The starting design was an antibody Fv modelled against Protein yippee-like from flowering plants (Mesangiospermae). It sat on a patch of loops and short helices, with the heavy chain making most of the contacts. The structures here were computed, and each outcome was a predicted shift in binding, with nothing measured.

The target: MGRLFLINLEGDFYSCKHCRTHFALEDDVISRSFICRHGMAHLFDKVVNVTFGEKEERMMLSGLKTVVDIFCVACGSILGWRYEVVHEQNQKYKEGKFILEMFKVLGPADNLFLAVQEALAAGSDADD

The starting design: VH: EVQLVESGGGLVQPGGSLRLSCAASGFTLGDAEMNWVRQAPGKGLEWVGQIENVVNDFTTHYAESVKGRFTISRDDSKNSLYLQMNSLKTEDTAVYYCARALANRPSIKYWGQGTTVTVSS VL: DIVMTQTPLSLSVTPGQPASISCKSSQSILYNLGLTLLNWVLQKPGQSPQRLIYEVSVLASGVPDRFSGSGSGTDFTLKISRVEAEDVGVYYCMQSLVPYTFGQGTKLEIK

Predicted complex (target, then binder):
């Protein structure tokens, strides 16, 4: 196993609640209206710095799906899933797309707040 | 890099028609919530309409002032948004902006450069 | 339609001094999940509009921290702690429940 290489996202990003690994950009959110077992989730076009579980069929409220779970590559936290096969024709746009459960991640506003707090805690010259 | 480039503006007589185009790059148009916003000369910003993304079946919404006369459409093969304007009035004279909003927490994040429509006899 | 009312409509400010703009909505702009869809948009001279603040108080990427937004219910405020020459332009509040509506705009000028 070589060194862990993490992609650093620039802009408004979502990150791991446990280890702050970057996962996705706000620009890549397709829908924020998903409701999953543990609360709200977002559908994303692209997600980085994750590993994939085994394919499994899952019966969801919207019908049978084939998915793979996705995990933080750094800390192993389970984050959501990627849709592999979607049978309903009006839902085919989900195939290859990612669900991140909002309970598992820090959003762009959270990350901005934390960056400011970290700068203040370091006693840095916050440039004033 | 997200870019929005409007075109198709020009001079048209009252009662005429015009079709505006917005070429999108850096993202898939069908995944985005897209808006048209206009600005009459020397005036403020006015929302014209929206087309929702694929999750909401591309449902369209219009400001009351343009409903029935304007139609928003898209062409995925060209990654382009259109505004068909019919029965134009002098009050429709404005710069027209193509604008991308964030899904389900609408906040217009990206604006085009605008294209000018002048409705005059 | 939700009417957005800005005051003042014009400001002339000495550089380094603060500025404050008020925006009032004619009704609640609360959205699902408790989000308040109040935005601030800046249009600099000769430029397209740009996002400044969203969800009442969240600064858009690249916006200096001398800008801040606040408010609740139907009353909202944009503040600039120290106005700089680059802040010249027209500031619009905007609510993003469909149909979107904008305030009249507040023109900020340097004395």

Binder residues carry the prefix H: for heavy or L: for light, and target residues have none. Numbering is sequential along each chain.

CDR-H3 lay along the target from Glu26 to Ser33, with H:Arg105 close to the like charge of Arg32. H:Lys109 formed salt bridges with Asp12 and Asp27, and the framework residue L:Arg51 also paired with Asp12. In CDR-H2, H:Asn53 hydrogen-bonded to the Ile30 backbone and two valines rested on Tyr93. Each round changed the best design so far, called the parent.

The first round made H:Tyr110Lys in CDR-H3, replacing a tyrosine that lay against Asp27 and hydrogen-bonded to it. The variant ranked far lower than the parent. It could not be placed reliably on the target, so its contacts were unknown. Lysine can pair with aspartate, but it probably could not replace the ring's shape and precisely held hydroxyl.

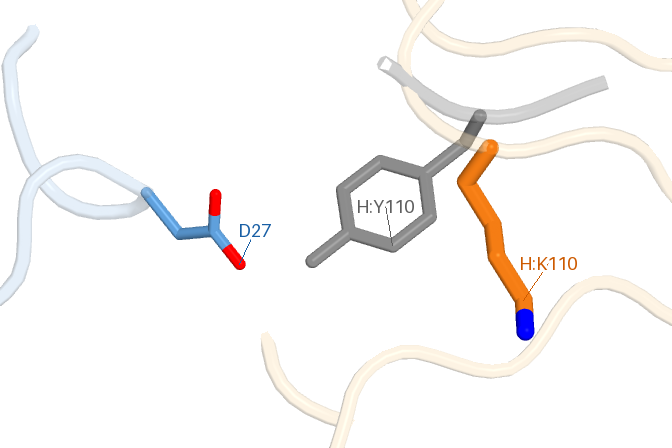
H:Tyr110Lys beside Asp27, with the old side chain in gray, the new one in orange and the target in blue. Here and below, any dashes link polar atoms that lie close in one sampled model; the text counts only contacts that most of the models share.

Next came L:Leu33Phe in CDR-L1, where the leucine rested on Met40. This was predicted to be harmless, though no gain, and the parent stayed. Phenylalanine met the same methionine, suggesting that either hydrophobic side chain would serve.

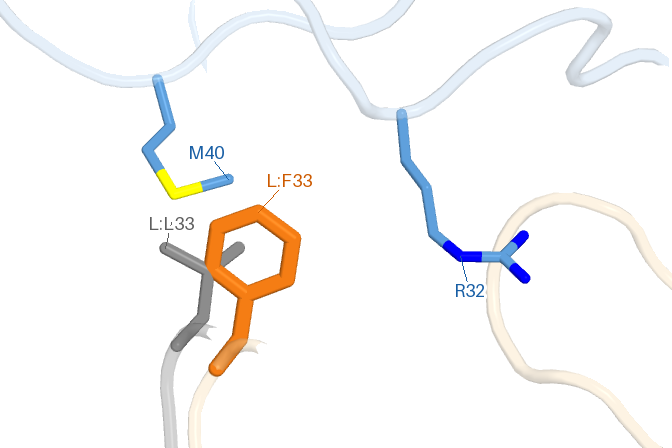
L:Leu33Phe with the target's Arg32 and Met40.

Round three combined H:Asn104Ser in CDR-H3 with L:Tyr31Asp in CDR-L1. The asparagine had hydrogen-bonded to Ser31 and Ser33 and leaned on Arg32, while the tyrosine had no lasting contact. The pair ranked far higher and became the parent. H:Ser104 hydrogen-bonded to Glu26 and fitted against it and Val29. L:Asp31 formed a salt bridge with Arg32, which L:Leu33 now also touched. Both a closer fit and a counter-charge for the arginine could have helped, and this round did not separate them.

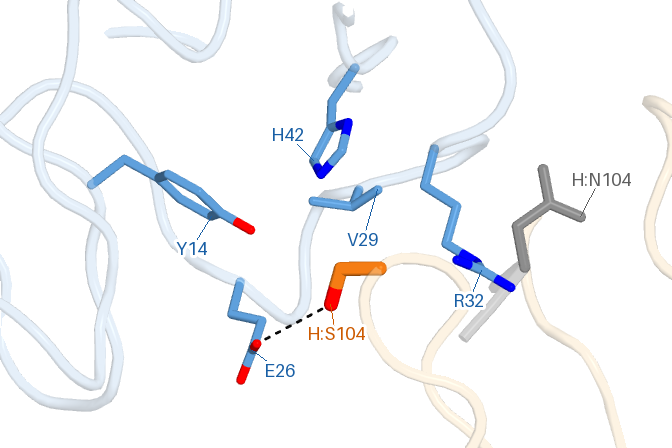
H:Asn104Ser, with the old binder laid onto the new pose, among Tyr14, Glu26, Val29, Arg32 and His42.

H:Ser104Tyr then replaced the serine that had settled by Glu26 and Val29. It was predicted to be very harmful, so serine was kept. The tyrosine contacted Val29, Arg32 and His42 and made a backbone hydrogen bond to Arg32, while H:Lys109 and L:Arg51 gained salt bridges with Glu26. However, the serine's bond to Glu26 was gone, and H:Pro106 came away from Arg32. The large ring probably pushed the loop out of position, at a cost the new contacts did not repay.

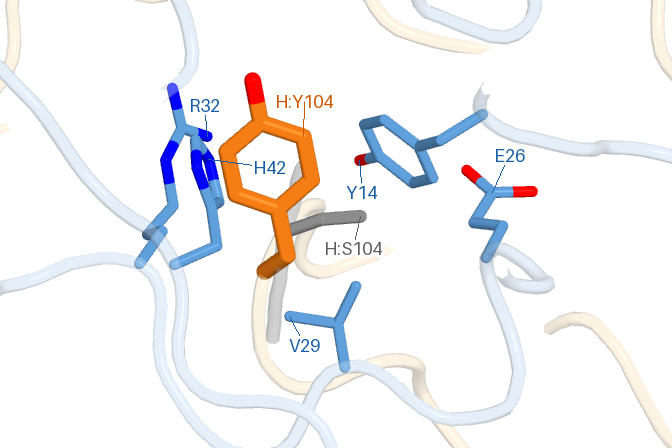
H:Ser104Tyr among Tyr14, Glu26, Val29, Arg32 and His42.

One residue along, round five made H:Arg105Asn. In the parent, this arginine now formed a salt bridge with Glu26. The change was predicted to be helpful and was carried forward. Asparagine held Glu26 through a hydrogen bond instead. A short, neutral side chain may have satisfied the glutamate without bringing positive charge into the neighbourhood of Arg32.

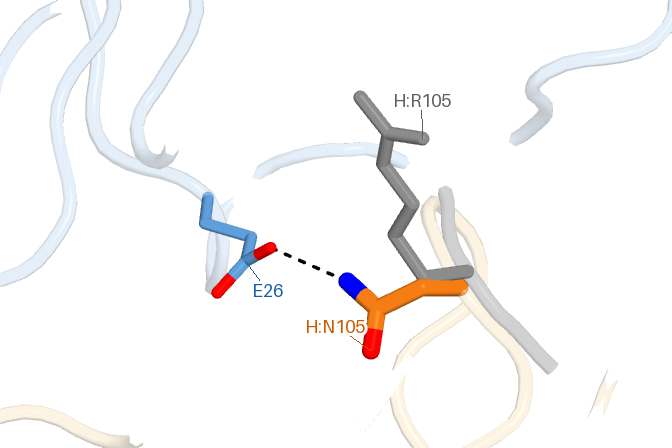
H:Arg105Asn next to Glu26.

Round six made two CDR-H3 changes, H:Asn105Lys and H:Lys109Gln. The asparagine had bonded to Glu26, and the lysine had bridged Asp12 and Asp27. Together they ranked far lower and were dropped. The model gave no trustworthy pose from which to read contacts. Removing the charge between two aspartates was a plausible cause, but either change could have contributed.

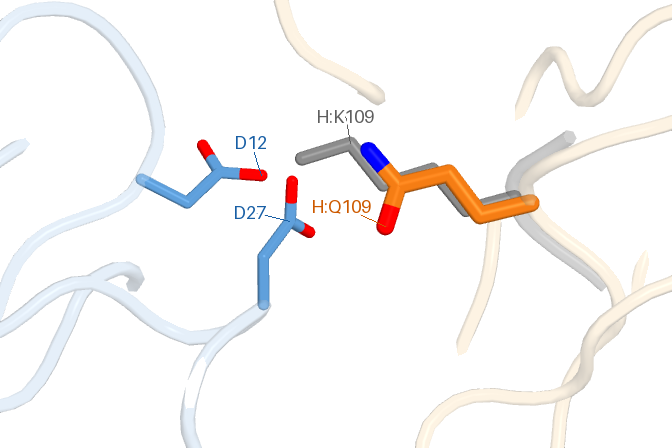
H:Lys109Gln with Asp12 and Asp27.

In CDR-L2, L:Leu59Gly removed a side chain that only grazed Leu112. The variant ranked about level with the parent, which was retained. Glycine made faint contact with Asp12 and Leu112, L:Tyr54 gained a hydrogen bond to Asp12, and L:Ser61 met Gly11. Meanwhile H:Lys109 traded Asp12 for Glu26, and H:Ser104 lost its bond to Glu26. The leucine apparently contributed little, and the other shifts may have cancelled out.

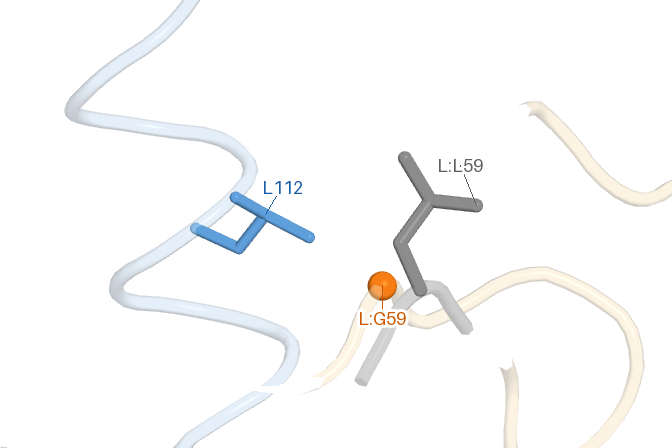
L:Leu59Gly near Leu112.

H:Arg100Glu reversed the charge of a CDR-H3 residue that hydrogen-bonded to the Asp27 backbone. This was predicted to be strongly harmful, and arginine stayed. The glutamate could not donate that bond and put a negative charge beside Asp27. H:Asp31 also sat near Asp28 and against Asp45. Although H:Lys109 gained Glu26, H:Ser104 lost its bond there and L:Arg51 lost its bridge to Asp12. Repulsion from this acidic surface probably unsettled the wider interface.

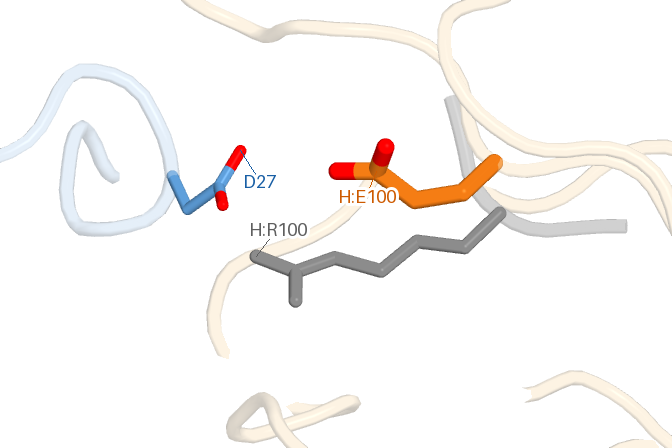
H:Arg100Glu beside Asp27.

Round nine made H:Val55Ile in CDR-H2, where valine nestled against Ser31 and Tyr93. It ranked lower and was set aside. Isoleucine kept both contacts and added Ile30, so the contacts alone did not explain the loss. The space may have been too tight for an extra carbon.

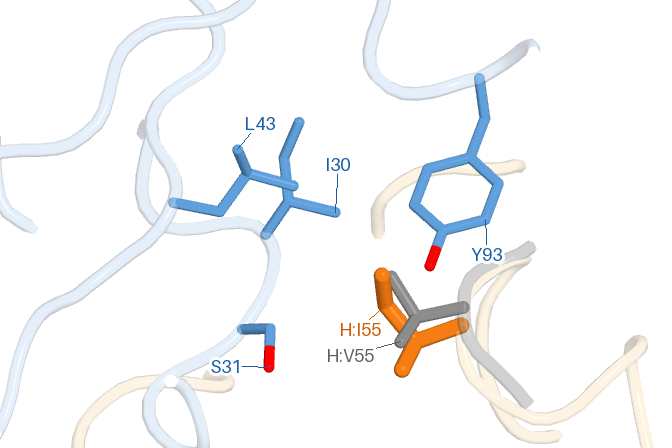
H:Val55Ile among Ile30, Ser31, Leu43 and Tyr93.

L:Leu37Trp enlarged a CDR-L1 residue that just brushed Arg32. The ranking hardly moved, and the parent stood. Tryptophan lay against Arg32, H:Ala103 gained a backbone hydrogen bond to it, and H:Ser104 drew against Glu26. In exchange, L:Asp31 lost its salt bridge and L:Leu33 left Arg32 and Met40. One way of holding the arginine seemed to have replaced another of similar worth.

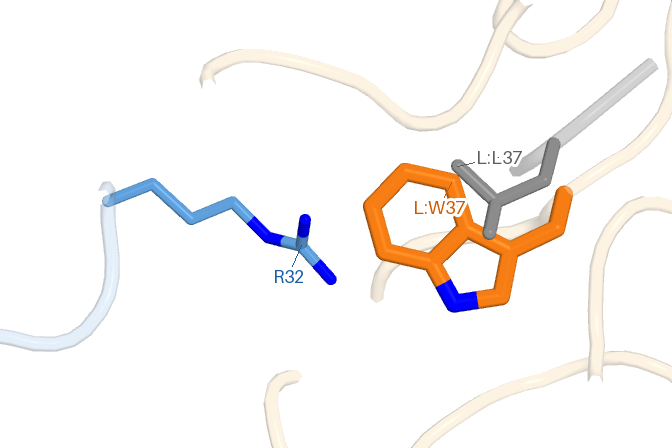
L:Leu37Trp with Arg32.

Then L:Asp31Gln put a neutral amide in place of the carboxylate paired with Arg32. The change was predicted to be harmful, so aspartate remained. Glutamine still reached the arginine, but only with a hydrogen bond. This suggested that the charge itself mattered, and that the aspartate had supplied some of the gain in round three.

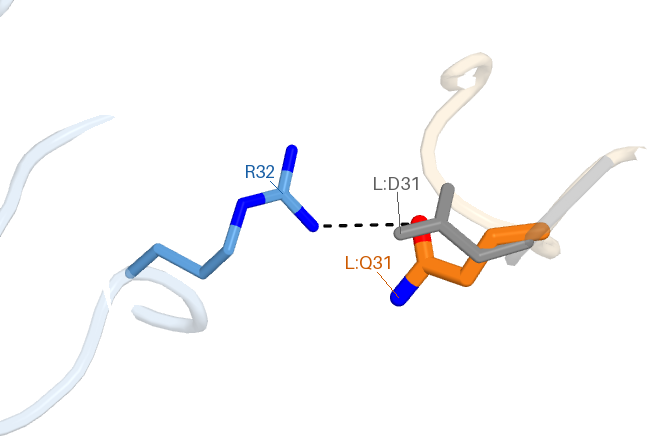
L:Asp31Gln next to Arg32.

Back in CDR-H2, H:Val54Leu lengthened the other valine resting on Tyr93. It was predicted to be harmless, with no advantage, and was not kept. Leucine made the same contact, so this position appeared more tolerant of size than its neighbour.

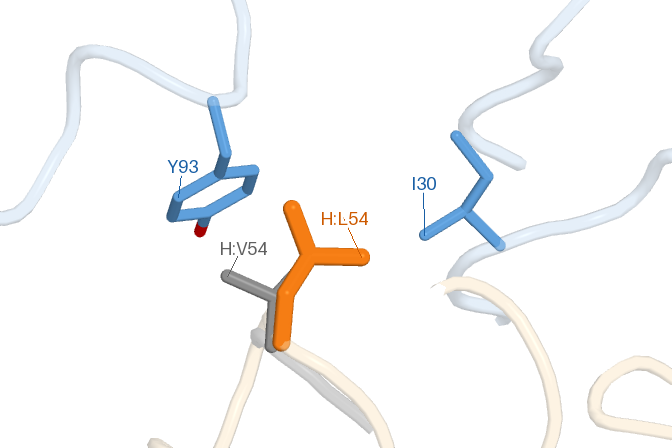
H:Val54Leu with Ile30 and Tyr93.

Round thirteen made H:Pro106Asp in CDR-H3, where the proline lay against Arg32. This variant ranked higher and became the parent. The aspartate formed a salt bridge with Arg32, which also gained a hydrogen bond from the H:Ala103 backbone and contact with L:Leu35. Giving the arginine an acidic partner on each chain was the likely benefit, and removing the proline may also have let the backbone adjust.

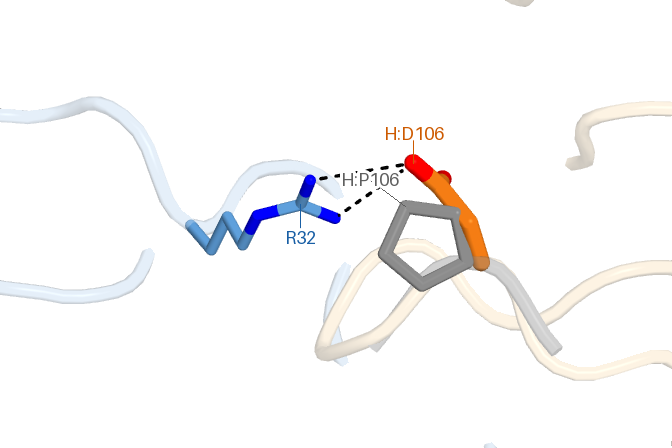
H:Pro106Asp beside Arg32.

L:Ser61Lys altered a CDR-L2 residue in glancing contact with Gly11 and Asp12. It ranked much the same as the parent, and serine stayed. The lysine rested on Gly11 but formed no salt bridge with Asp12, which may be why the added charge earned nothing.

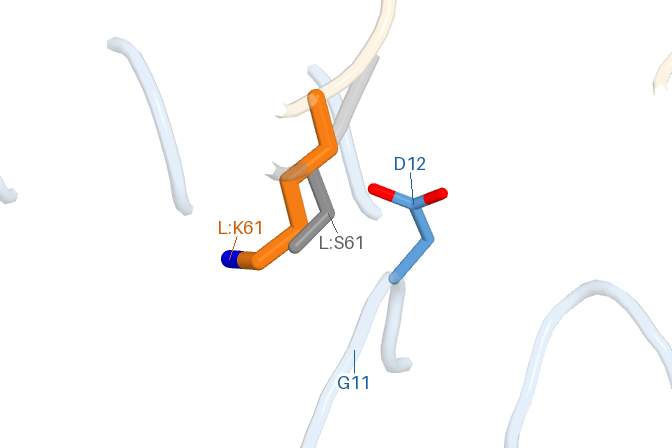
L:Ser61Lys near Gly11 and Asp12.

H:Asn105Lys was then made alone, again replacing the asparagine bonded to Glu26. It ranked lower and was discarded. Lysine only skimmed Glu26 and Arg32. Both long, positive side chains had now ranked below asparagine here, consistent with a poor fit or repulsion from Arg32. The loss was smaller than in round six, hinting that H:Lys109Gln had done harm of its own, although the parents differed.

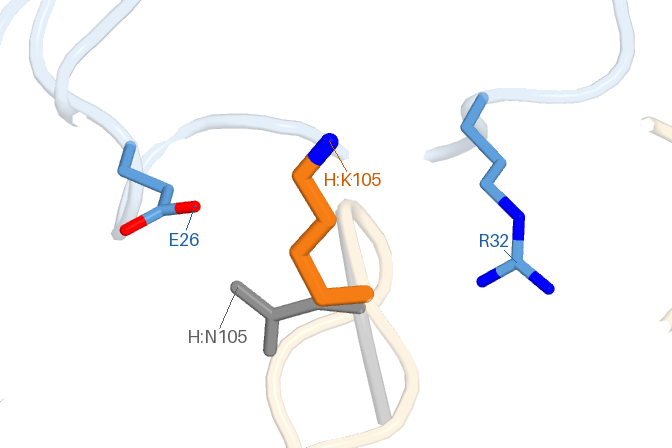
H:Asn105Lys with Glu26 and Arg32.

In CDR-L2, L:Val58Lys replaced a valine that touched Ala109 on a target helix. It was predicted to be helpful and was carried forward. The lysine still touched Ala109 and made no salt bridge. H:Ser104 drew against Glu26, while H:Asp31 lost its packing with Ile30 and H:Lys109 its packing with Asp27. These contacts did not clearly explain the gain, though longer-range attraction to the acidic target was possible.

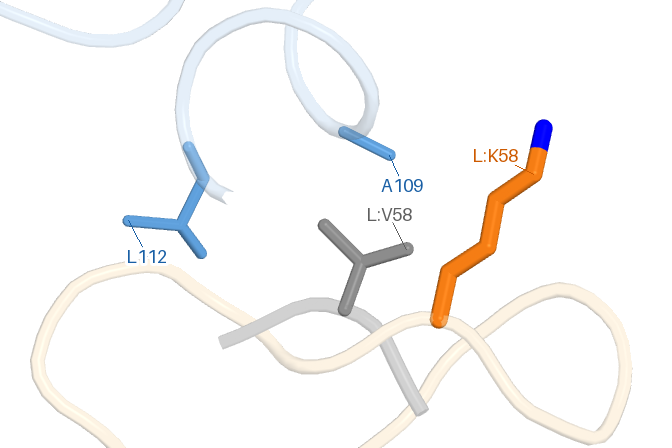
L:Val58Lys near Ala109 and Leu112.

H:Ala103Leu enlarged a CDR-H3 residue that sat on Val29 and Ile30 and bonded through its backbone to Arg32. The variant ranked alongside the parent and was not adopted. Leucine preserved those contacts, and H:Leu102 gained one with Asp27. There seemed to be room for more bulk, but little reward for it.

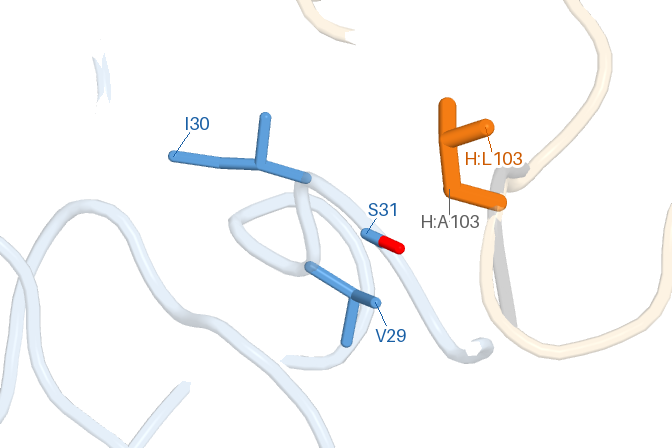
H:Ala103Leu with Val29, Ile30 and Ser31.

The best design overall came from round sixteen and carried H:Asn104Ser, H:Arg105Asn, H:Pro106Asp, L:Tyr31Asp and L:Val58Lys. It ranked far higher than the start, and its interface was predicted with confidence.

Its sequence: VH: EVQLVESGGGLVQPGGSLRLSCAASGFTLGDAEMNWVRQAPGKGLEWVGQIENVVNDFTTHYAESVKGRFTISRDDSKNSLYLQMNSLKTEDTAVYYCARALASNDSIKYWGQGTTVTVSS VL: DIVMTQTPLSLSVTPGQPASISCKSSQSILDNLGLTLLNWVLQKPGQSPQRLIYEVSKLASGVPDRFSGSGSGTDFTLKISRVEAEDVGVYYCMQSLVPYTFGQGTKLEIK

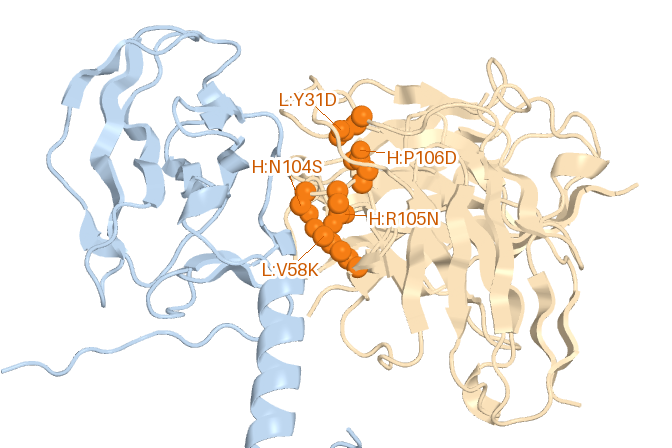
The whole final complex, with the target in pale blue, the binder in pale orange and the side chains that differ from the start as orange spheres.

Against this target, the predictions favored matching charge locally. Arg32 was best met by acidic side chains, at L:31 and H:106. The acidic patch of Asp12 and Asp27 called for positive charges and hydrogen-bond donors, supplied by H:Arg100, H:Lys109, H:Tyr110 and L:Arg51. Glu26 was best served by small, neutral, polar residues, serine at H:104 and asparagine at H:105. Hydrophobic side chains suited H:54 and H:55 on Tyr93, H:103 on Val29 and Ile30, and L:33 on Met40, but enlarging them brought no predicted gain. Lysine was favored over valine at L:58, for uncertain reasons.

The predictions argued against a negative charge at H:100, lysine in place of the ring at H:110, extra bulk at H:104 or H:55, a long positive side chain at H:105, and neutralizing L:31 or, less certainly, H:109.